# Mutations in a minibinder against inorganic pyrophosphatase Ppa

The target is inorganic pyrophosphatase Ppa from a Spirochaetaceae bacterium.

Target sequence: MSATRYLESLPAHDIVRYASSEAYQGKSTPFEGAPRKHPYDSHRILLVPSPLENPHLMLEFLISDVMHAEELRSIVTEQGDNLQIVRLWIRHESVGLRMEPFRVKRVSH

Starting binder: GEVLEEAPEKIVIHLIVIDMSEEKIRRRAPELVERIAREYLEEFRRRYGARFRLVSYEVLRVSEIESDPVLPPSWPAIRVVFERVER

The two are predicted to dock like this:
């Protein structure tokens, strides 16, 4: 289940509680992009800031450093896939990773 | 598909420290890099099937990182280099 689908299944009053909070402003910095599940660590999330232009550039954050998240829009890739763009508000003085991935050769399973 | 037959010879990561001054990052860089090395050397072994070692790190600005228009160019970052251990 995606985070978007999970959030839509929550009672409406839970969503309103998140929307009314301003505690994260001034204590966090926003990042926009397409979210991805971390392949090995459930405590981390990947964010692809330029999914159309540079889909291999990824930012990696601890989920516990995300103070607020909001859905912004959907986009369509060249392959016709829909991607959700979100904004993550990342706690100040936390550490994120920017990886420049090794060029990948195709391998069958 | 997945890459399982060839591990990279070198891995470069950049630590992006959110809203921290360059001076403070330079003071904390040894601690931050040591923590990242502890966390990720085992993960690289799982991802790539190969062992790596920490080679070097340097504090730089995002403007010195190639082709990255997403982050503010004046932000500091820590470039961390790992190399595959020869078998």
């Amino acid at each position: 289940m995606s985070a978007t689908r999970y959030l839509e299944s929550l009672p409406a009053h839970d969503i309103v509680r998140y929307a009314s909070s301003e505690a994260y402003q001034g204590k966090s910095t926003p990042f926009e992009g397409a979210p991805r599940k971390h392949p090995y660590d459930s405590h981390r999330i990947l964010l692809v800031p330029s999914p159309l232009e540079n889909p291999h550039l990824m930012l990696e954050f601890l989920i516990s450093d995300v103070m607020h998240a909001e859905e912004l829009r959907s986009i369509v890739t060249e392959q016709g896939d829909n991607l959700q763009i979100v904004r993550l508000w990342i706690r100040h003085e936390s550490v994120g990773l920017r990886m420049e991935p090794f060029r990948v050769k195709r391998v069958s399973h | 598909g997945e890459v399982l037959e060839e591990a990279p010879e070198k891995i470069v990561i950049h630590l992006i420290v959110i809203d921290m001054s360059e001076e403070k990052i330079r003071r904390r860089a040894p601690e931050l890099v040591e923590r990242i090395a502890r966390e990720y050397l085992e993960e690289f072994r799982r991802r790539y099937g190969a062992r790596f070692r920490l080679v070097s790190y340097e504090v730089l600005r995002v403007s010195e990182i190639e082709s990255d228009p997403v982050l503010p160019p004046s932000w500091p970052a820590i470039r961390v280099v790992f190399e595959r251990v020869e078998r």

All structures and binding effects described here are computed predictions, and none has been measured.

## 1. p.Leu15Glu

Binder Leu15, on the first strand, rests against target Leu97. With glutamate in its place, the mutant is expected to be a weaker binder, so the starting design remains the baseline. No reliable binding pose emerges. A likely reason is the cost of stripping water from a charged group to set it against a hydrophobic side chain.

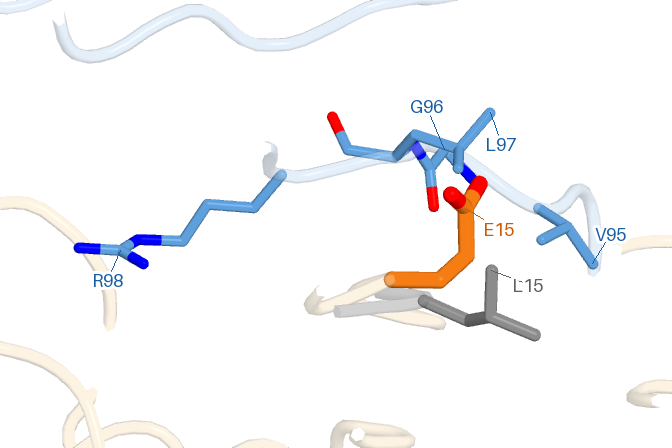
The p.Leu15Glu mutant laid onto the baseline pose, with the old side chain gray, the new one orange, and target Val95, Gly96, Leu97 and Arg98 blue. Each close-up shows one of several predicted models, with close polar atoms joined by dashes; a bond that most other predictions lack is treated as absent in the text.

## 2. p.Asp19Gly

Just past the first strand, binder loop residue Asp19 lies against target His92 and hydrogen bonds to it. The modelled interface improves with glycine, and this mutant becomes the baseline. Gly19 only grazes His92, so contacts do not explain the gain. Glycine may let the backbone turn more comfortably as it leaves the strand.

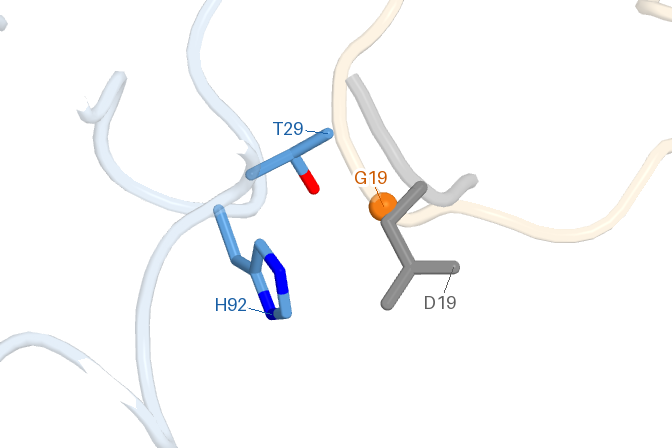
The p.Asp19Gly site with target Thr29 and His92.

## 3. p.Leu71Val

Leu71 reaches from a binder loop to the ring of target Phe31. Shortening it to valine is predicted to be harmful, and the baseline stands. Val71 loses Phe31 and makes only a glancing contact with target Leu59. Both side chains are hydrophobic, so the problem is probably reach.

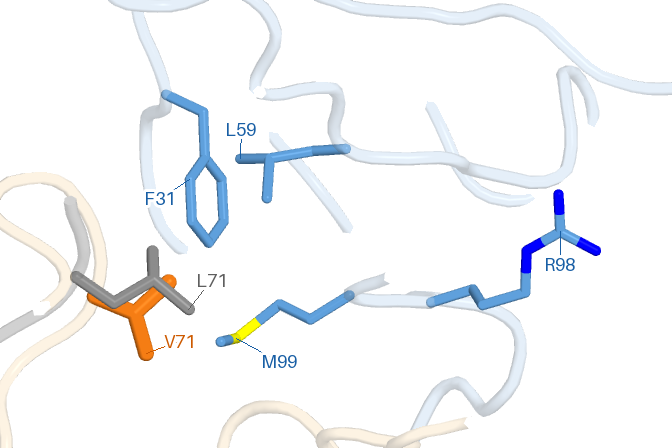
Close-up of p.Leu71Val with target Phe31, Leu59, Arg98 and Met99.

## 4. p.Val70Pro

In the same binder loop, Val70 sits against target Pro49 and Leu57. The modelled interface deteriorates with proline, which is not kept. Pro70 retains Pro49 but loses Leu57, while target Arg98 loses both its packing with binder Ile16 and its salt bridge with binder Glu66. Proline's restricted backbone may reshape the loop, spreading the effect beyond one residue.

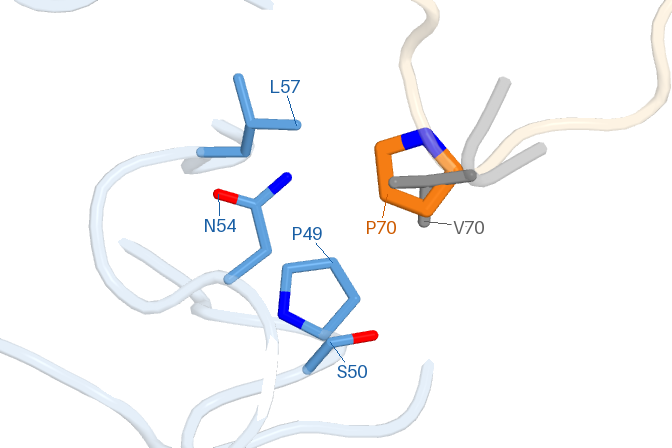
The p.Val70Pro site with target Pro49, Ser50, Asn54 and Leu57.

## 5. p.Val70Ile

Here binder Val70, still touching target Pro49 and Leu57, grows by one carbon. The mutation is predicted to be harmless but offers no advantage, so valine stays. Ile70 holds both contacts. Together with the proline result, this suggests that either branched aliphatic residue covers the patch adequately.

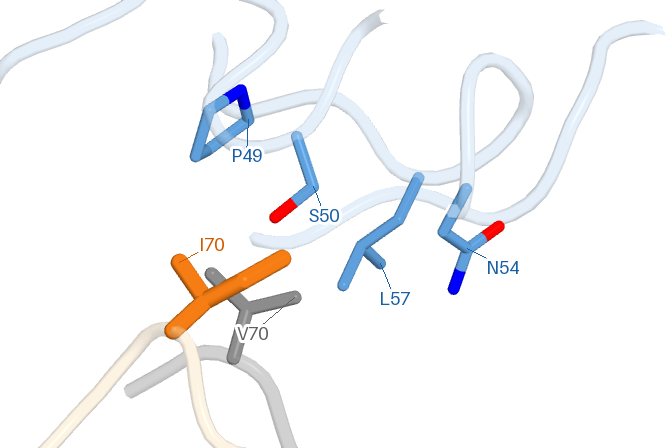
View of p.Val70Ile beside target Pro49, Ser50, Asn54 and Leu57.

## 6. p.Ile18Leu, p.Met20Ala and p.Val80Ile

On the binder's first strand, Ile18 nestles against target Phe31, Ile90 and His92 and forms backbone hydrogen bonds with target Glu93 and Ser94. Binder loop residue Met20 touches Glu93, while Val80, on the third strand, has no consistent target partner. This triple mutant is expected to be a weaker binder and is set aside. Its pose is too uncertain for contacts to be read. Disturbed packing near the strand's end is plausible, but this mutant alone cannot assign blame.

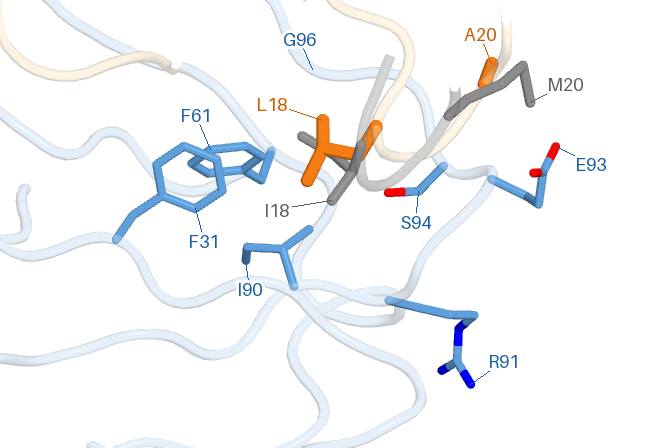
The p.Ile18Leu and p.Met20Ala sites, with target residues including Phe31, Ile90, Glu93 and Ser94.

## 7. p.Tyr40Pro

The binder's Tyr40, in the first helix, hydrogen bonds to target Arg44 and Glu60 and leans on target Arg44 and Leu97. With proline, the modelled interface fares about the same, and the baseline is retained. Pro40 makes no persistent target contact, and proline usually strains a helix, so this is surprising. Perhaps tyrosine's contacts bring little net benefit once the cost of accommodating it is paid.

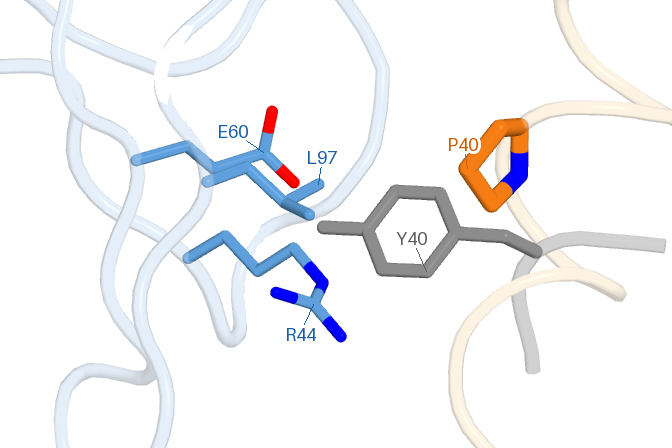
Binder mutation p.Tyr40Pro with target Arg44, Glu60 and Leu97.

## 8. p.Ile18Leu

This mutant changes only binder Ile18, the strand residue lodged against target Phe31, Ile90 and His92. Leucine is predicted to be harmful and is not adopted. It preserves the backbone bonds to target Glu93 and Ser94 and the packing with Phe31 and Ile90, but loses His92. Since the two residues are isomers, the site appears sensitive to where the side chain branches. This could also account for some or all of the loss in mutant 6.

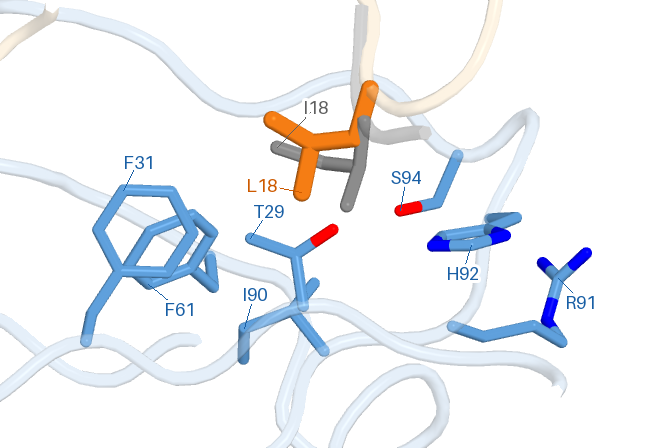
Close-up of p.Ile18Leu among target residues including Phe31, Phe61, Ile90 and His92.

## 9. p.Glu43Asn

Glu43, on the binder's first helix, just brushes the target's Tyr40 and Arg44. Predicted binding is essentially unchanged by asparagine, and the baseline keeps glutamate. Asn43 has no lasting contact with the target, which suggests that the original light touch contributes little.

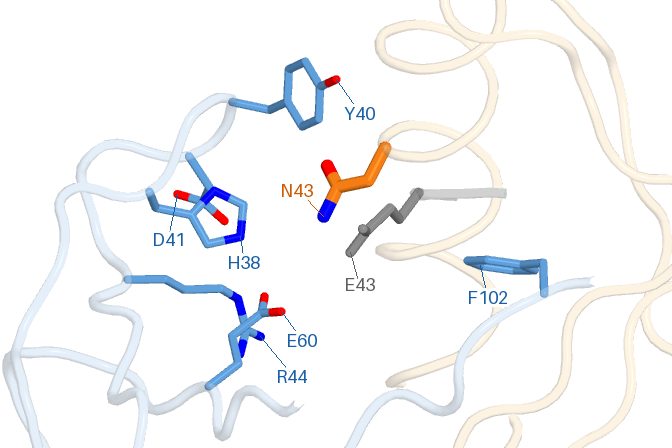
The p.Glu43Asn site, with target residues including Tyr40, Asp41, Arg44 and Glu60.

## 10. p.Glu2Asp, p.Ile18Met and p.Tyr40Trp

Glu2, in the binder's N-terminal loop, touches target Val104. Binder Ile18 fits against target Phe31, Ile90 and His92, and binder Tyr40 meets target Arg44, Glu60 and Leu97. Changing all three is expected to give a much weaker binder, so none of the mutations is carried forward. There is no dependable pose to inspect. The leucine result makes position 18 a suspect, but the bulky tryptophan or the shortened acid could also contribute.

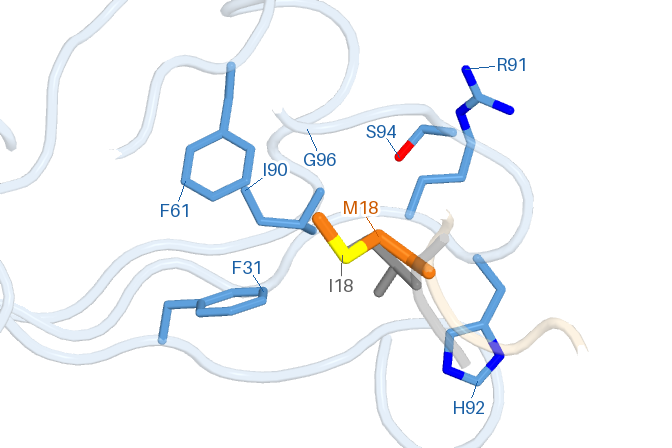
The p.Ile18Met site, with target residues including Phe31, Phe61, Ile90 and His92.

## 11. p.Ile65Gln

Binder loop residue Ile65 makes marginal contact with target Arg98. The modelled interface deteriorates when it becomes glutamine, leaving the baseline as it is. Gln65 finds no regular partner on the target, and the salt bridge to Arg98 passes from binder Glu66 to Asp68. That switch hints that isoleucine helps position the loop, since its direct contact seems too slight to explain the loss.

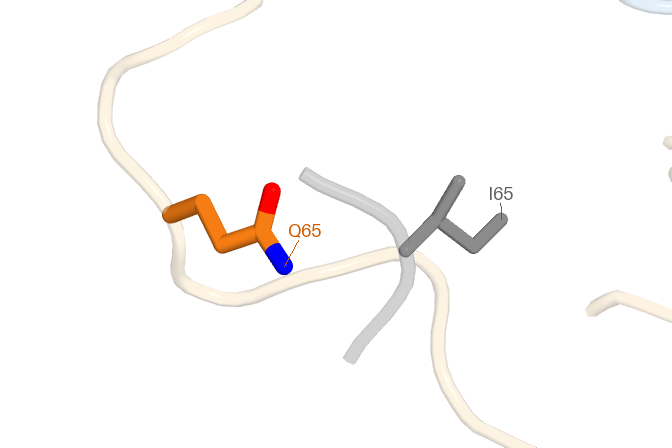
View of p.Ile65Gln with the old binder laid onto the new pose and no target residue near enough to draw.

## 12. p.Glu2Gln

This mutation removes the charge from binder Glu2, the loop residue lying against target Val104. It is predicted to be harmless, though without benefit, and is not retained. Gln2 no longer holds a steady contact, so this tip of the binder probably adds little to the interface.

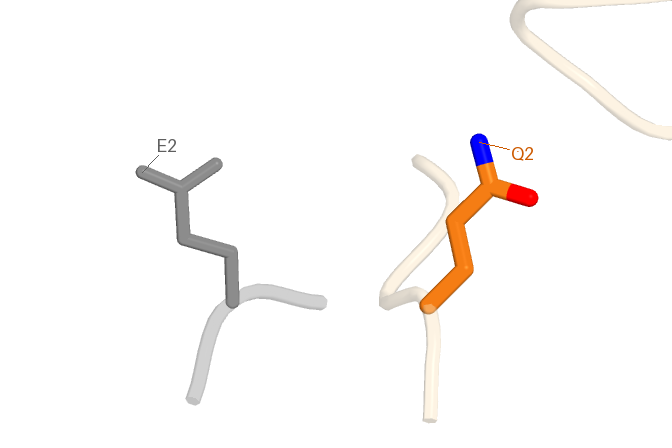
View of p.Glu2Gln, with the old binder superposed on the new pose and no target residue within drawing range.

## 13. p.Tyr40Lys

Lysine now replaces binder Tyr40, the helix residue that hydrogen bonds to target Arg44 and Glu60 and also contacts target Leu97. The modelled interface improves greatly, and this becomes the baseline, with p.Asp19Gly still in place. Lys40 gives up Arg44, forms a salt bridge with Glu60 and still lies against Leu97.

Lysine seems to suit this mixed surface, offering a hydrocarbon stem to the leucine and a positive tip to the glutamate. That reading fits the proline result too: removing tyrosine costs little, while supplying a complementary charge gains a lot.

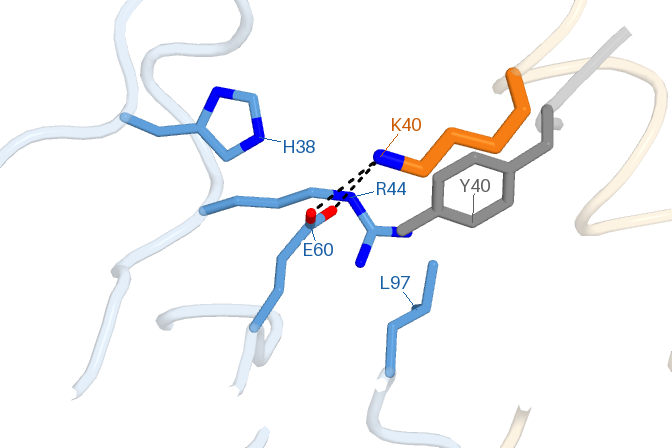
Binder mutation p.Tyr40Lys with target His38, Arg44, Glu60 and Leu97.

## 14. p.Met20Phe, p.Arg47Ile and p.Glu66Phe

In the binder's loops, Met20 touches target Glu93 and Glu66 forms a salt bridge with target Arg98. Arg47, on the first helix, lies against target Tyr40 and Phe102. The combination is predicted to be very harmful and is dropped.

Phe20 still meets Glu93, and Phe66 contacts Arg98 without pairing its charge. Ile47 keeps target Tyr40 but loses Phe102. Elsewhere, binder Glu43 leaves target Tyr40, and binder Ile16 gains target Gly96. The lost salt bridge and shorter reach at position 47 are plausible causes, though neither is isolated.

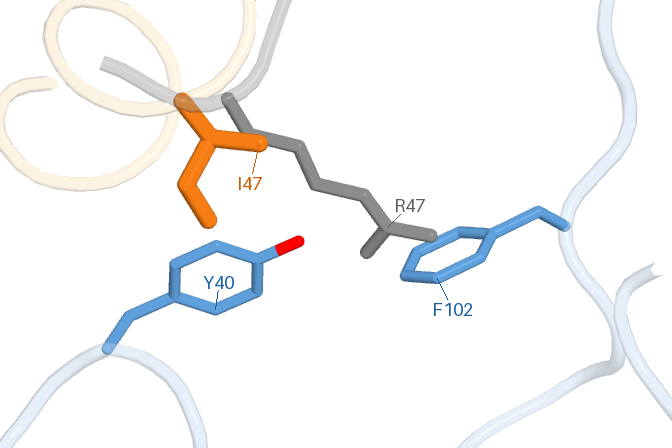
The p.Arg47Ile site with target Tyr40 and Phe102.

## 15. p.Val17Thr

Val17, on the binder's first strand, only skims target Ser94. The threonine mutant is expected to bind about as well, and the baseline is unchanged. Thr17 lightly touches target Ser94 and Val95. Binder Ile16 gains target Gly96, binder Leu32 replaces Ile36 against Val95, and binder Leu71 loses target Leu59. These shifts may cancel out, with threonine's valine-like shape easily accommodated.

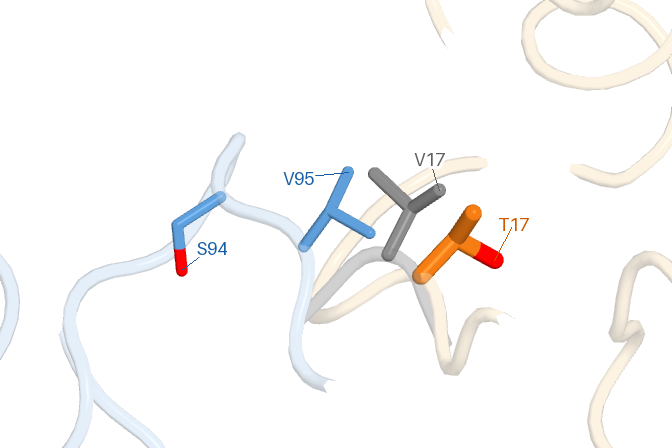
Close-up of p.Val17Thr with target Ser94 and Val95.

## 16. p.Arg47Met

Binder Arg47 extends from the first helix to the rings of target Tyr40 and Phe102. The modelled interface holds level with methionine, so arginine stays. Met47 reaches both rings, and binder Ile36 picks up target Leu97. A long, flexible side chain apparently serves here even without a charge. This agrees with the shorter isoleucine missing Phe102, without proving that it causes the loss in mutant 14.

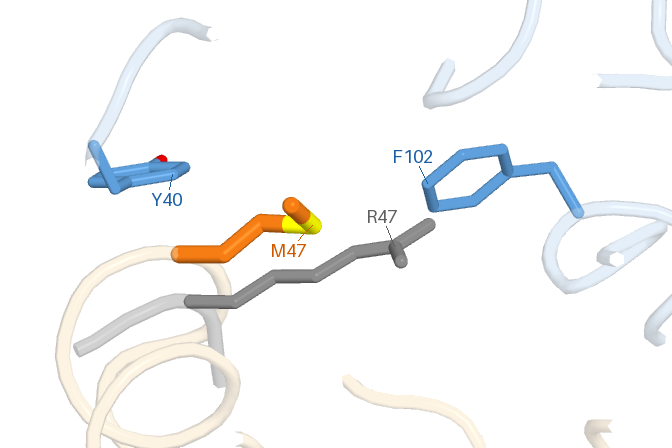
View of p.Arg47Met beside target Tyr40 and Phe102.

## 17. p.Ile13Met

In the baseline, Ile13 on the binder's first strand has only faint contact with target Leu97 and Arg98. Methionine is predicted to be harmless but no better, and is not carried forward. Met13 settles against target Leu97 and Met99, and binder Phe44 also gains Met99. However, binder Ile36 and Leu71 lose target Val95 and Leu59, respectively, so packing seems merely to be redistributed.

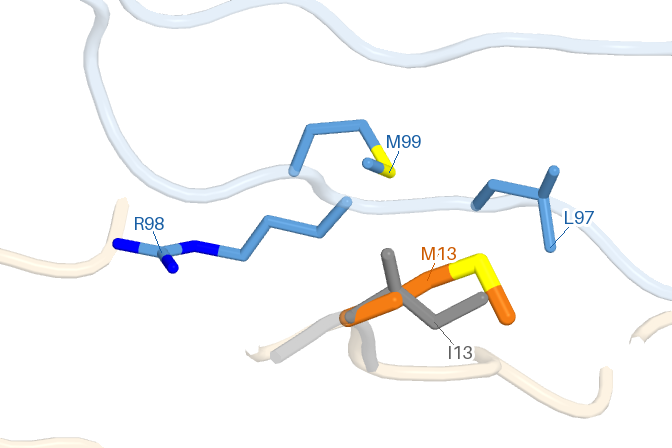
The p.Ile13Met site with target Leu97, Arg98 and Met99.

## 18. p.Leu15Ile, p.Val17Gly and p.Tyr48Phe

On the binder's first strand, Leu15 rests on target Val95 and Leu97, and Val17 grazes target Ser94. Tyr48, in the first helix, has no stable target contact. This mutant is expected to be a stronger binder and becomes the baseline.

Ile15 keeps both partners, Gly17 brushes Ser94 and Val95, and Phe48 now meets target Phe102. Binder Pro8 also gains Phe102, binder Ile11 gains target Met99, and binder Val12 forms a backbone hydrogen bond with target Glu100. In exchange, binder Ile18, Ile36 and Lys40 lose their packing with target His92, Val95 and Leu97, respectively. Removing the hydroxyl may favor ring packing, and isoleucine may steady the strand, but no single mutation can be given the credit.

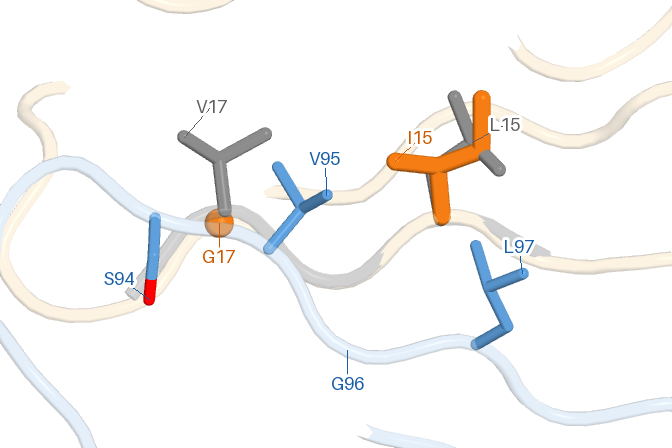
The p.Leu15Ile and p.Val17Gly sites with target Ser94, Val95, Gly96 and Leu97.

## What this target wants from a binder

Mutant 18 is the best design overall and is expected to be a much stronger binder than the start, with a confidently modelled interface. It carries p.Leu15Ile, p.Val17Gly, p.Asp19Gly, p.Tyr40Lys and p.Tyr48Phe.

Final binder: GEVLEEAPEKIVIHIIGIGMSEEKIRRRAPELVERIAREKLEEFRRRFGARFRLVSYEVLRVSEIESDPVLPPSWPAIRVVFERVER

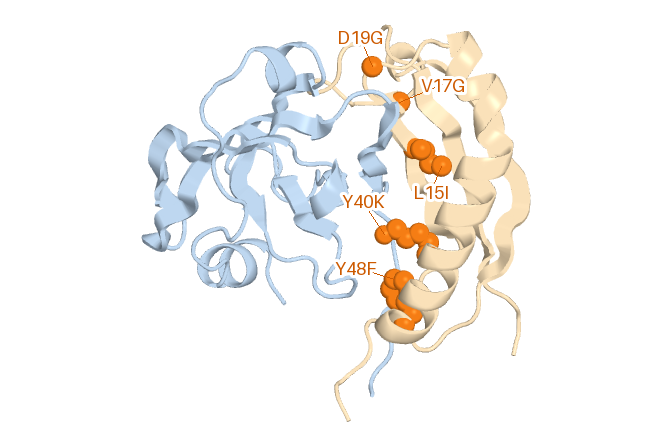
The whole final complex, with the target pale blue, the binder pale orange and side chains that differ from the start as orange spheres.

The predictions favor a binder strand that pairs with the target's backbone from Glu93 to Glu100, through binder residues 12, 14, 16 and 18. On that strand, they favor leucine or isoleucine at 15 against target Val95 and Leu97, and isoleucine at 18 against target Phe31 and Ile90, followed by glycine at 19.

On the binder's helix, the clearest preference is lysine at 40, opposite target Glu60. A long side chain at 47, arginine or methionine, suits target Tyr40. Phenylalanine at 48 meets target Phe102, although its support comes only from a combined mutant. In the binder loop spanning 65 to 71, the models favor isoleucine at 65, valine or isoleucine at 70 against target Pro49 and Leu57, and leucine at 71 to reach target Phe31. An acidic residue there, Asp68 in the final design, pairs with target Arg98.

Binder positions 2, 13, 17 and 43 tolerate the single mutations tried. The predictions argue against glutamate at 15, leucine at 18, glutamine at 65, proline at 70, a shorter side chain at 71, and making the hydrophobic replacements at 20, 47 and 66 together.